User: The target is the type I-E CRISPR-associated protein Cse2/CasB.

Target sequence: MEANGTAPPTADSSPSSWEHRFVEGVIRRCGQDKGLAAKLRRADNPAMEYQSWELLASFGVDLEWENQRLPFVTVASAIAKSKAERDGKLTLGQAIARCYEDGKESNQAKARLRRLLACNDLPEVCRILRSTLSLIDSKVARPLNFTRLLKELRLFPFDDKRVKAQWAQDFYSHSAHADSEEAPS

Starting nanobody, numbered sequentially along its chain: EVQLVESGGGLVQPGGSLRLSCAASGRTGRILIMAWFRQAPGQEREFVAGIHLILDDILYADSVRGRFTNSRDNSKNTLYLQMNSLRAEDTAVYYCAAVRKNIPLSEFGVSEADYWGQGTLVTVSS

Predicted starting complex, target first:
Amino acid sequence: MEANGTAPPTADSSPSSWEHRFVEGVIRRCGQDKGLAAKLRRADNPAMEYQSWELLASFGVDLEWENQRLPFVTVASAIAKSKAERDGKLTLGQAIARCYEDGKESNQAKARLRRLLACNDLPEVCRILRSTLSLIDSKVARPLNFTRLLKELRLFPFDDKRVKAQWAQDFYSHSAHADSEEAPS
Amino acid sequence: EVQLVESGGGLVQPGGSLRLSCAASGRTGRILIMAWFRQAPGQEREFVAGIHLILDDILYADSVRGRFTNSRDNSKNTLYLQMNSLRAEDTAVYYCAAVRKNIPLSEFGVSEADYWGQGTLVTVSS
């Protein structure tokens, strides 16, 4: 006989991750509460980060542990600034390439990627991302996969090499531009 | 610190099912991987199934693939092992383990675990 009645109260065939619930929650709250959205837009500035702390704590984020806190505040601020209505599918590497007409061949796009790949710790990555995410918001209409970005930033302090490889791989993935740029010889 | 508590073990007939749980408590934010190991009498402790808590990668030992399923419900700190089509050779003490270091699941052995539970006994017998 299966042990019944000890299962969690919700369906458990494919539970959403903490990161996914956070991203969906922030999107919903920013749509409902303009004051909170304004606080989150400012919170990627270290001097104003504390304005996000009530929200972060309500999702169980450890405010004393910088390596947990910074990924969450960075993504919350990006969501609020983008005014995203849903989580997207675009990875960070794909988005950087899409900021420029030449895509992965753009020297400007490559320079943006190289700056991220040169970062040595999570605070540095988050500082660089502030401007990179602003550029993506202004140049790319498709929303980022904020859940994936949050997972990448959470992993970064433990395995930055893997995260950087994923960003580079996504940036250099095949595109229609690659085929049109090659001339037959 | 981190405490792991297993539950759900018991006596079941061959072909039956059990669902194990591992509840993690304490400072769990630094755990990256959780896994199930098992140890039959007279045998070494062996890997059964593992999951990366950020990447959601899952690995099963060949002996349980297709019969056992890892899952997590709405709790980010609770791991379940659904065990179906149980056989006599599945009889063992099942242990939950956790690691703070980012290692490939295929390299997760006994020596890599930072935390262990006390174990829950599964007996498959007619």
């Amino acid at each position: 006989m299966e042990a019944n009645g000890t299962a969690p109260p919700t369906a458990d065939s494919s539970p959403s991750s903490w990161e996914h619930r956070f991203v969906e929650g922030v999107i919903r709250r920013c749509g409902q509460d303009k004051g909170l959205a304004a606080k989150l837009r400012r919170a990627d500035n270290p001097a104003m980060e504390y304005q996000s702390w009530e929200l972060l704590a309500s999702f169980g984020v450890d405010l004393e542990w910088e390596n947990q806190r910074l990924p969450f505040v960075t993504v919350a601020s990006a969501i609020a600034k983008s005014k995203a209505e849903r989580d997207g599918k675009l990875t960070l590497g794909q988005a950087i390439a899409r900021c420029y007409e030449d895509g992965k061949e753009s020297n400007q796009a490559k320079a943006r990627l190289r700056r991220l790949l040169a970062c040595n710790d999570l605070p540095e990555v988050c500082r660089i991302l502030r401007s990179t995410l602003s550029l993506i918001d202004s140049k790319v209409a498709r929303p980022l996969n904020f859940t994936r970005l949050l997972k990448e930033l959470r992993l970064f302090p433990f395995d930055d090499k893997r995260v950087k490889a994923q960003w580079a791989q996504d940036f250099y993935s095949h595109s229609a531009h690659a085929d049109s740029e090659e001339a037959p010889s | 610190e981190v405490q792991l508590v297993e539950s759900g073990g018991g006596l079941v007939q061959p072909g039956g099912s059990l669902r194990l749980s591992c509840a993690a408590s304490g400072r769990t934010g630094r755990i990256l991987i959780m896994a199930w190991f098992r140890q039959a009498p007279g045998q070494e402790r062996e890997f059964v199934a593992g999951i990366h808590l950020i990447l959601d990668d899952i690995l099963y030992a060949d002996s349980v693939r297709g019969r056992f399923t890892n899952s997590r419900d709405n709790s980010k700190n609770t791991l379940y092992l659904q065990m179906n089509s149980l056989r006599a050779e599945d009889t063992a003490v099942y242990y939950c383990a956790a690691v703070r270091k980012n290692i490939p699941l295929s390299e997760f052995g006994v020596s890599e675990a930072d935390y262990w539970g006390q174990g829950t006994l599964v007996t498959v017998s007619s």

All structures and binding effects here are model predictions, so experiments might show something different.

In the first round, what happens on changing the binder's isoleucine 54 to aspartate, in CDR2?

Model: This is predicted to weaken binding greatly. Ile54 rests against the target's Lys151, Arg154 and Leu155, whereas the variant has no reliable bound position. Despite their positive tips, lysine and arginine have long hydrocarbon stems, which may join the leucine in favoring a nonpolar partner.

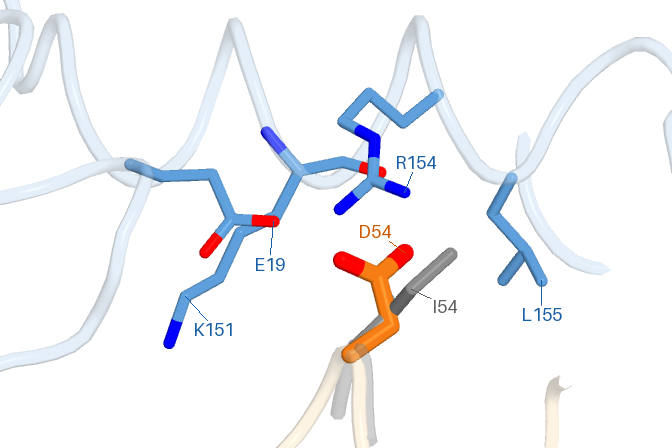
Isoleucine 54 (gray) to aspartate (orange), overlaid on the baseline pose, with target Glu19, Lys151, Arg154 and Leu155 in blue. In every panel, a dashed line is a polar contact in that particular model; the description keeps to bonds found in a majority of the models.

User: What about arginine 100 to lysine, in CDR3?

Model: Predicted binding is essentially unchanged. The binder shifts, but either positive side chain only grazes the target's Phe158. The starting design remains the baseline.

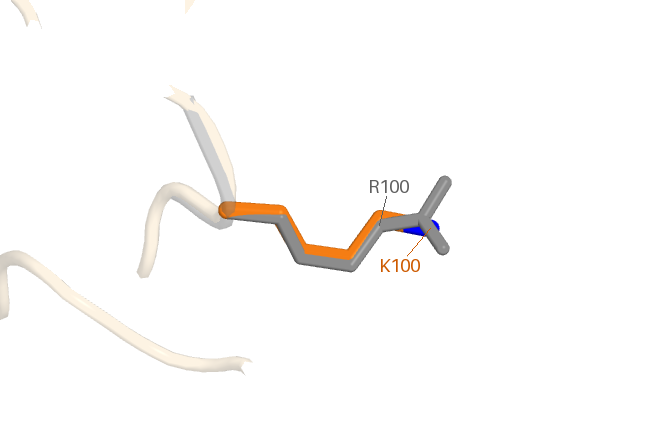
Arginine 100 to lysine, with the old binder overlaid on the new pose.

User: And arginine 27 to asparagine in CDR1, with isoleucine 54 to glutamate?

Model: The pair is predicted to be very harmful. Arg27 only brushes the target's Asp62, while Ile54 is well seated, and the variant finds no convincing placement. A charge at position 54 is the likelier cause, given the aspartate result, though neither change is isolated.

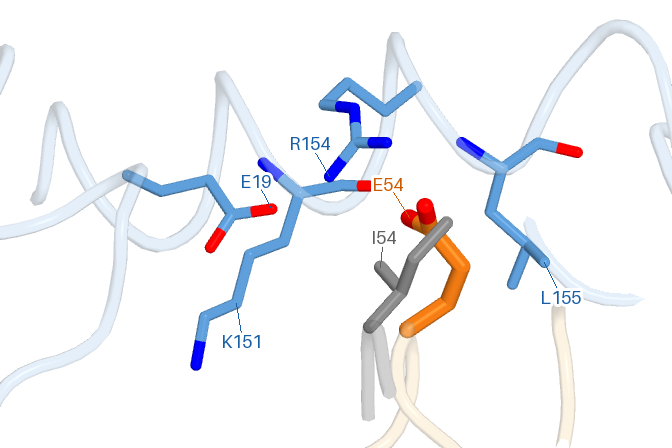
Isoleucine 54 to glutamate on the baseline pose, beside target Glu19, Lys151, Arg154 and Leu155.

User: How does isoleucine 54 to arginine fare?

Model: It is predicted to weaken binding sharply, leaving no dependable complex. Arginine would bring bulk and positive charge beside the target's Lys151 and Arg154. With both charges faring badly, isoleucine's nonpolar fit looks important.

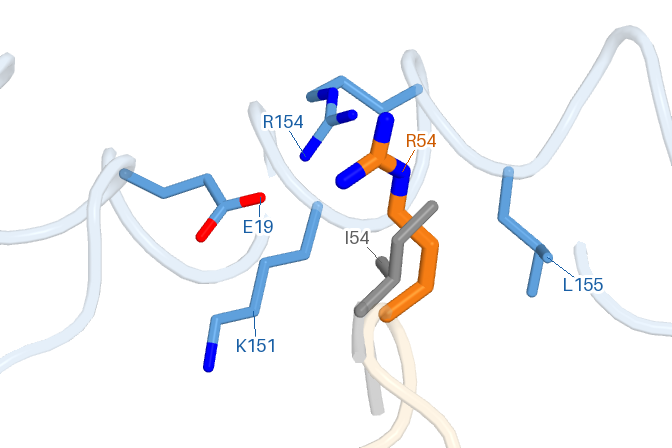
Isoleucine 54 to arginine on the baseline pose, near target Lys151, Arg154 and Leu155.

User: What follows from leucine 32 to valine in CDR1, plus aspartate 56 to histidine in CDR2?

Model: Much weaker binding is predicted. In the baseline, Leu32 lies against the target's Phe158, and Asp56 forms a salt bridge with the target's Lys151. Valine has less reach and histidine lacks the negative charge, so either could explain why the variant cannot be placed reliably.

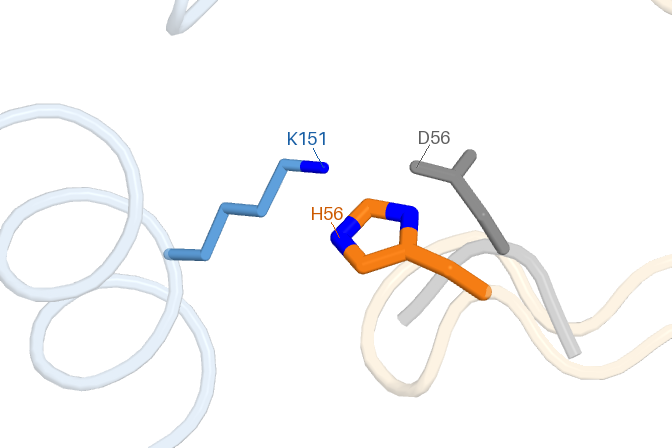
Aspartate 56 to histidine on the baseline pose, with target Lys151.

User: And arginine 30 to glycine in CDR1, with leucine 55 to tyrosine in CDR2?

Model: Together they are predicted to be highly harmful. Arg30 leans on the target's Trp65, and Leu55 on its Leu155 and Arg162, but no clear binding mode survives the changes. Glycine may loosen its loop, or tyrosine may crowd the interface; this round cannot distinguish the two.

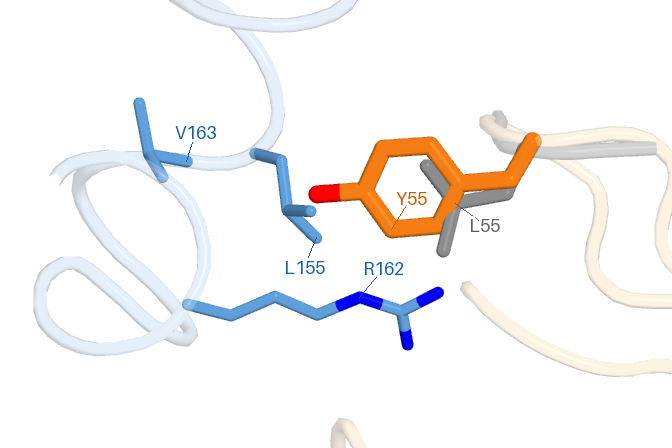
Leucine 55 to tyrosine on the baseline pose, with target Leu155, Arg162 and Val163.

User: What does isoleucine 54 to asparagine do?

Model: Predicted binding falls steeply, and the binder's position becomes uncertain. Asparagine is neutral and of broadly similar size, which suggests that even uncharged polarity suits the patch around the target's Leu155 poorly.

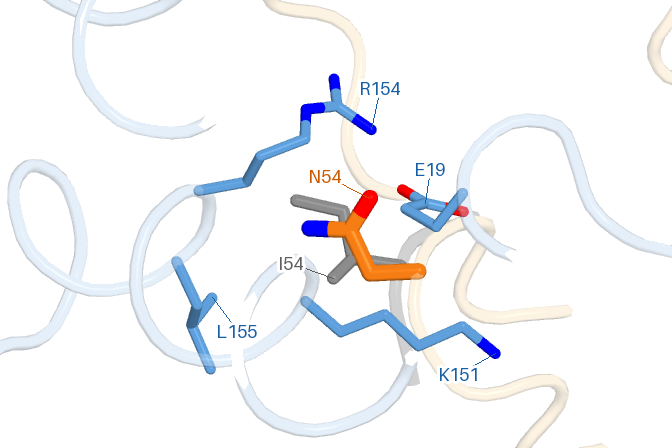
Isoleucine 54 to asparagine on the baseline pose, facing target Lys151, Arg154 and Leu155.

User: How about arginine 30 to leucine, with aspartate 57 to leucine in CDR2?

Model: This is predicted to be harmless, with no gain, so the baseline stays. Leu30 only skims the target's Trp65 and Phe158, and Leu57 gives up the salt bridge to its Arg162. As the binder shifts, Ile54 gains contact with target Phe158 while Leu55 leaves target Leu155. Neither Arg30 nor Asp57 appears essential here.

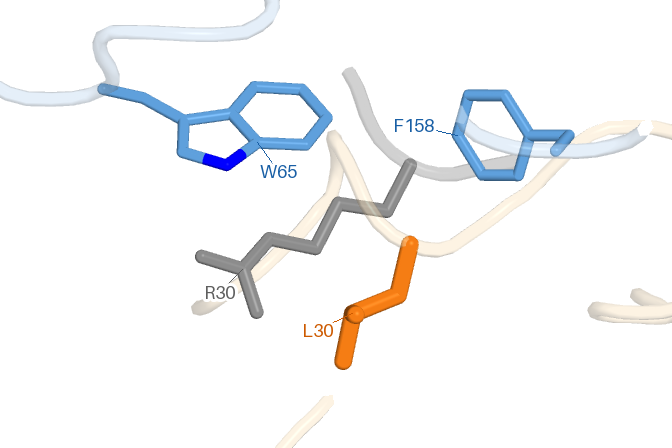
Arginine 30 to leucine, with target Trp65 and Phe158.

User: What happens with asparagine 102 to aspartate, in CDR3?

Model: The change is predicted to strengthen binding, and this design becomes the baseline. Asn102 touches and hydrogen-bonds to the target's Asp159. Asp102 loses that hydrogen bond and stays against Asp159, a like charge, but forms a salt bridge with the target's Arg162. The binder also shifts, bringing Leu32 onto target Leu155. These gains plausibly outweigh the repulsion.

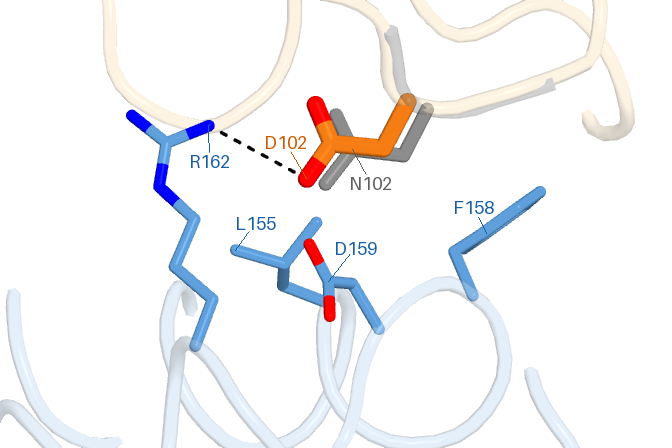
Asparagine 102 to aspartate, with target Leu155, Phe158, Asp159 and Arg162.

User: And arginine 30 to glutamate, with serine 106 to alanine in CDR3?

Model: The pair is predicted to be helpful, and both changes join the baseline. In an adjusted pose, Glu30 only brushes the target's Trp65 and Phe158, whereas arginine rests on Trp65. Position 106 has no lasting target contact before or after. The contacts do not explain the gain, and neither change can take sole credit.

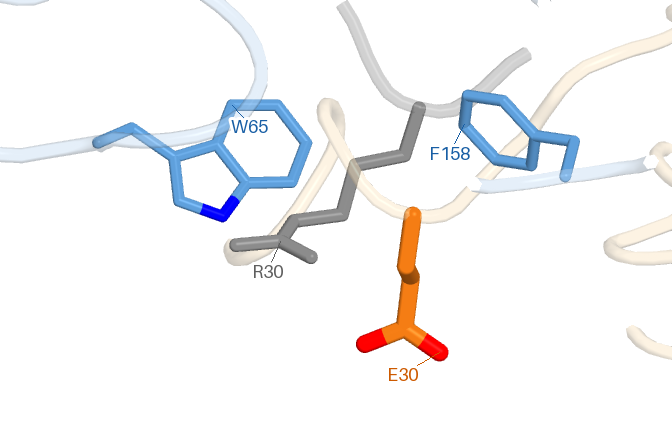
Arginine 30 to glutamate, with target Trp65 and Phe158.

User: What about isoleucine 54 to leucine, with arginine 100 to asparagine?

Model: They are predicted to weaken binding severely, with no trustworthy pose. In this baseline, Ile54 meets the target's Phe158 as well as Lys151, Arg154 and Leu155, while Arg100 hardly reaches Phe158. Leucine is also nonpolar but branches differently, so shape may matter at position 54, although Asn100 could contribute.

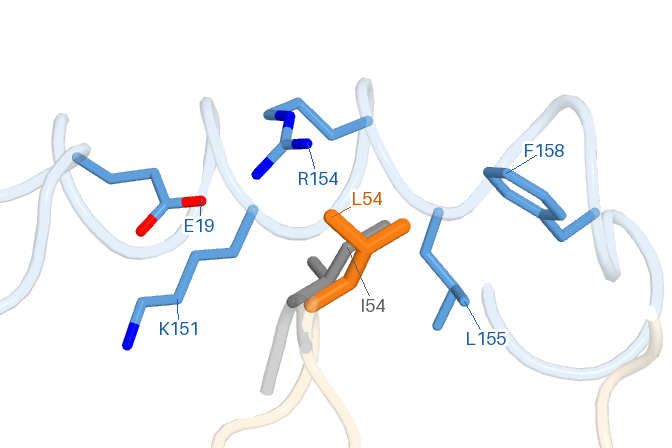
Isoleucine 54 to leucine on the baseline pose, with target Lys151, Arg154, Leu155 and Phe158.

User: How does leucine 32 to tryptophan turn out?

Model: A large loss of binding is predicted. Leu32 fits against the target's Leu155 and Phe158, whereas the variant has no settled placement. The double ring is probably too bulky for that space, even though it is hydrophobic.

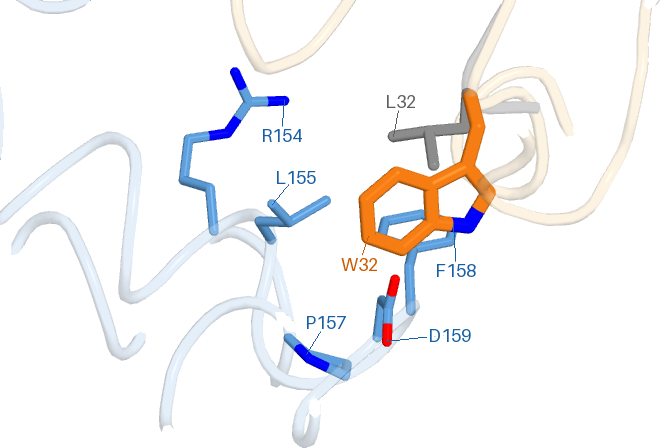
Leucine 32 to tryptophan on the baseline pose, with target Leu155, Pro157 and Phe158.

User: And aspartate 102 to lysine?

Model: This is predicted to be very harmful, and no credible complex emerges. Lysine might seem a good partner for the target's Asp159, but it removes the salt bridge to the target's Arg162 and may repel that residue. Its length could also be awkward.

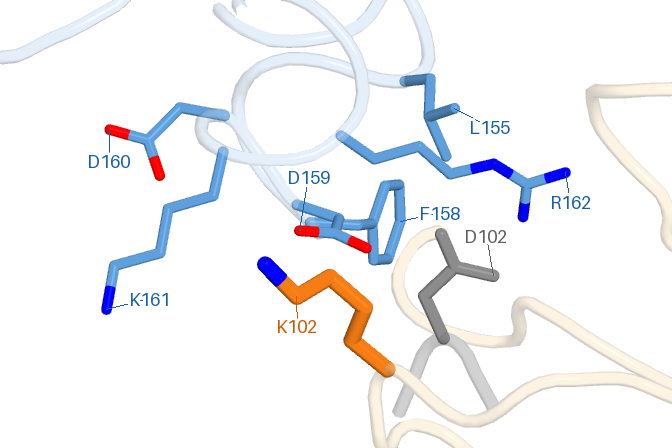
Aspartate 102 to lysine on the baseline pose, with target Asp159, Asp160, Lys161 and Arg162.

User: What comes of isoleucine 31 to leucine in CDR1, plus aspartate 102 to tyrosine?

Model: Binding is predicted to weaken greatly, and the bound arrangement is unclear. Ile31 has only a glancing contact with the target's Phe158. Trading Asp102's salt bridge for a large neutral ring therefore seems the likelier cause, though the changes are not separated.

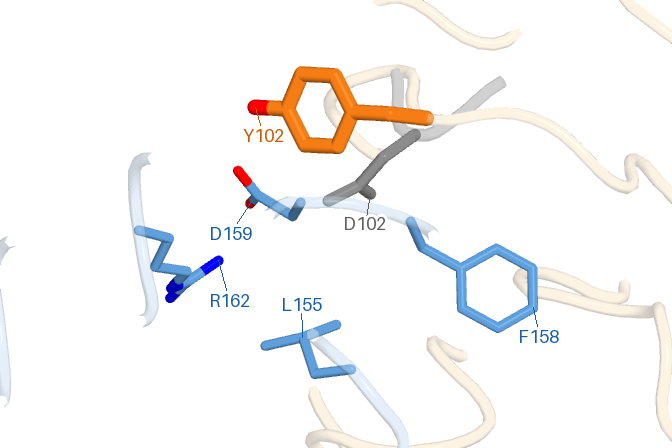
Aspartate 102 to tyrosine, with target Leu155, Phe158, Asp159 and Arg162.

User: What about isoleucine 58 to threonine, in CDR2?

Model: It is predicted to make no real difference, so the baseline holds. The pose moves, but neither side chain engages the target consistently, which may explain why a smaller, polar residue is tolerated.

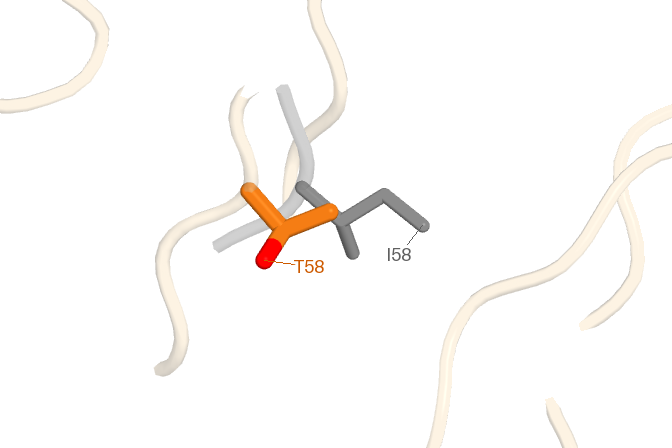
Isoleucine 58 to threonine, with no target residue near enough to show.

User: And isoleucine 31 to methionine?

Model: This change is predicted to be harmless, but it is not kept. The binder shifts and the faint contact with the target's Phe158 fades, suggesting that it contributes little.

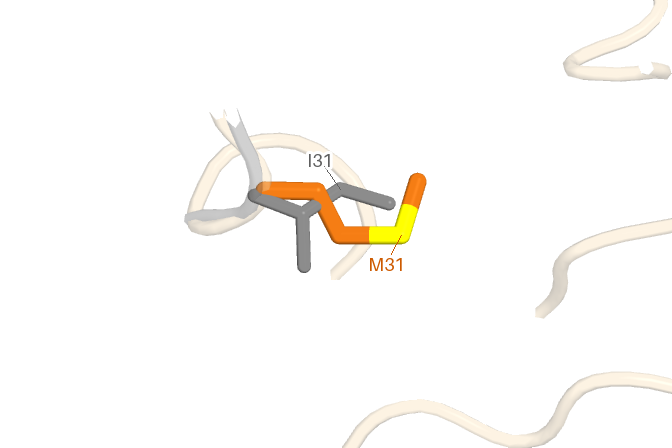
Isoleucine 31 to methionine, with the old binder overlaid on the new pose.

User: What happens with isoleucine 54 to phenylalanine, plus aspartate 102 to proline?

Model: These changes are predicted to weaken binding drastically, and the variant cannot be positioned with any certainty. Phenylalanine's ring may not fit where Ile54 nestles against the target's Lys151, Arg154, Leu155 and Phe158. Proline cannot form Asp102's salt bridge to target Arg162 and may distort CDR3. Either change, or both, could be responsible.

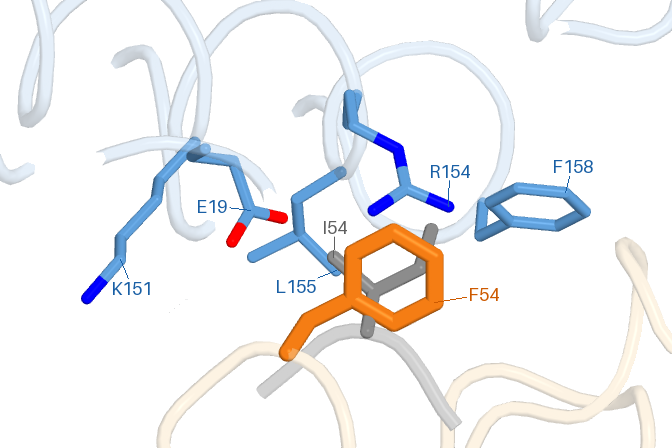
Isoleucine 54 to phenylalanine, with target Glu19, Lys151, Arg154, Leu155 and Phe158.

User: How does isoleucine 58 to threonine fare alongside arginine 100 to glycine?

Model: The combination is predicted to strengthen binding, and both changes are kept. The pose shifts, yet position 58 still has no stable target contact, and Gly100, like arginine, only grazes the target's Phe158. Since Thr58 alone makes little difference, the gain seems to need Gly100, by itself or with Thr58. Glycine might let CDR3 settle differently, but the contacts offer no explanation.

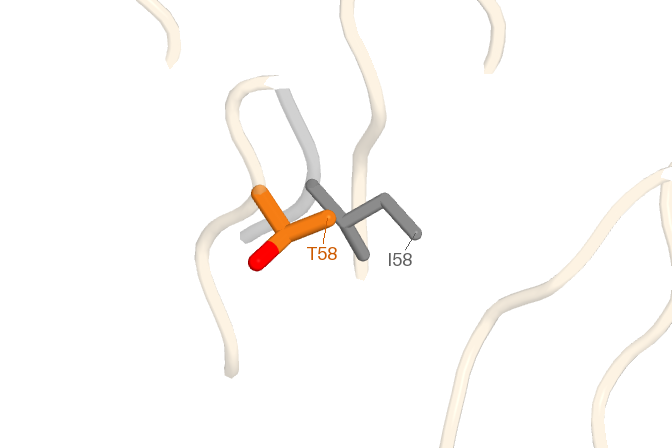
Isoleucine 58 to threonine, with no target residue close enough to appear.

User: Which design comes out best overall, and what does this target want from a binder?

Model: The best design carries arginine 30 to glutamate, isoleucine 58 to threonine, arginine 100 to glycine, asparagine 102 to aspartate and serine 106 to alanine. It is predicted to bind far more strongly than the starting nanobody, and its interface is modelled with confidence.

Its sequence: EVQLVESGGGLVQPGGSLRLSCAASGRTGEILIMAWFRQAPGQEREFVAGIHLILDDTLYADSVRGRFTNSRDNSKNTLYLQMNSLRAEDTAVYYCAAVGKDIPLAEFGVSEADYWGQGTLVTVSS

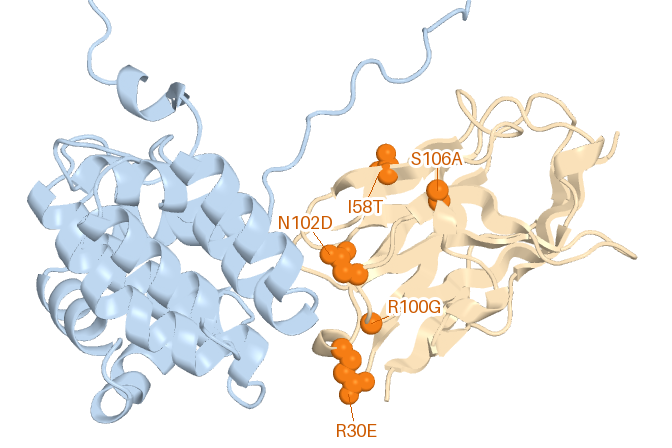
The whole final complex, with the target in pale blue, the binder in pale orange and the side chains that differ from the start as orange spheres.

The predictions favor medium-sized, branched nonpolar side chains against the target's helical patch around Leu155 and Phe158. The binder's Leu32 and Ile54 touch both residues, and its Leu55 touches Leu155. Ile54 also lies against target Lys151 and Arg154.

Around that core, they favor acidic partners for the target's positive residues. Binder Asp56 pairs with target Lys151, while binder Asp57 and Asp102 pair with target Arg162. Asp102 is the only change predicted to help when made alone, whereas Asp57 appears replaceable in the one pairing tried. The binder's framework residue Asn74 also hydrogen-bonds to the backbone of target Ser16 and rests on target Ser17 and Trp18, though no round tests its importance.

The predictions argue against charged or polar residues at binder position 54, tryptophan at 32 and lysine at 102. Leucine or phenylalanine at 54, valine at 32, tyrosine at 55, histidine at 56 and tyrosine or proline at 102 are also suspect, although each comes with a second change. There appears to be more freedom at positions 30, 31, 58, 100 and 106, which make little or no contact with the target.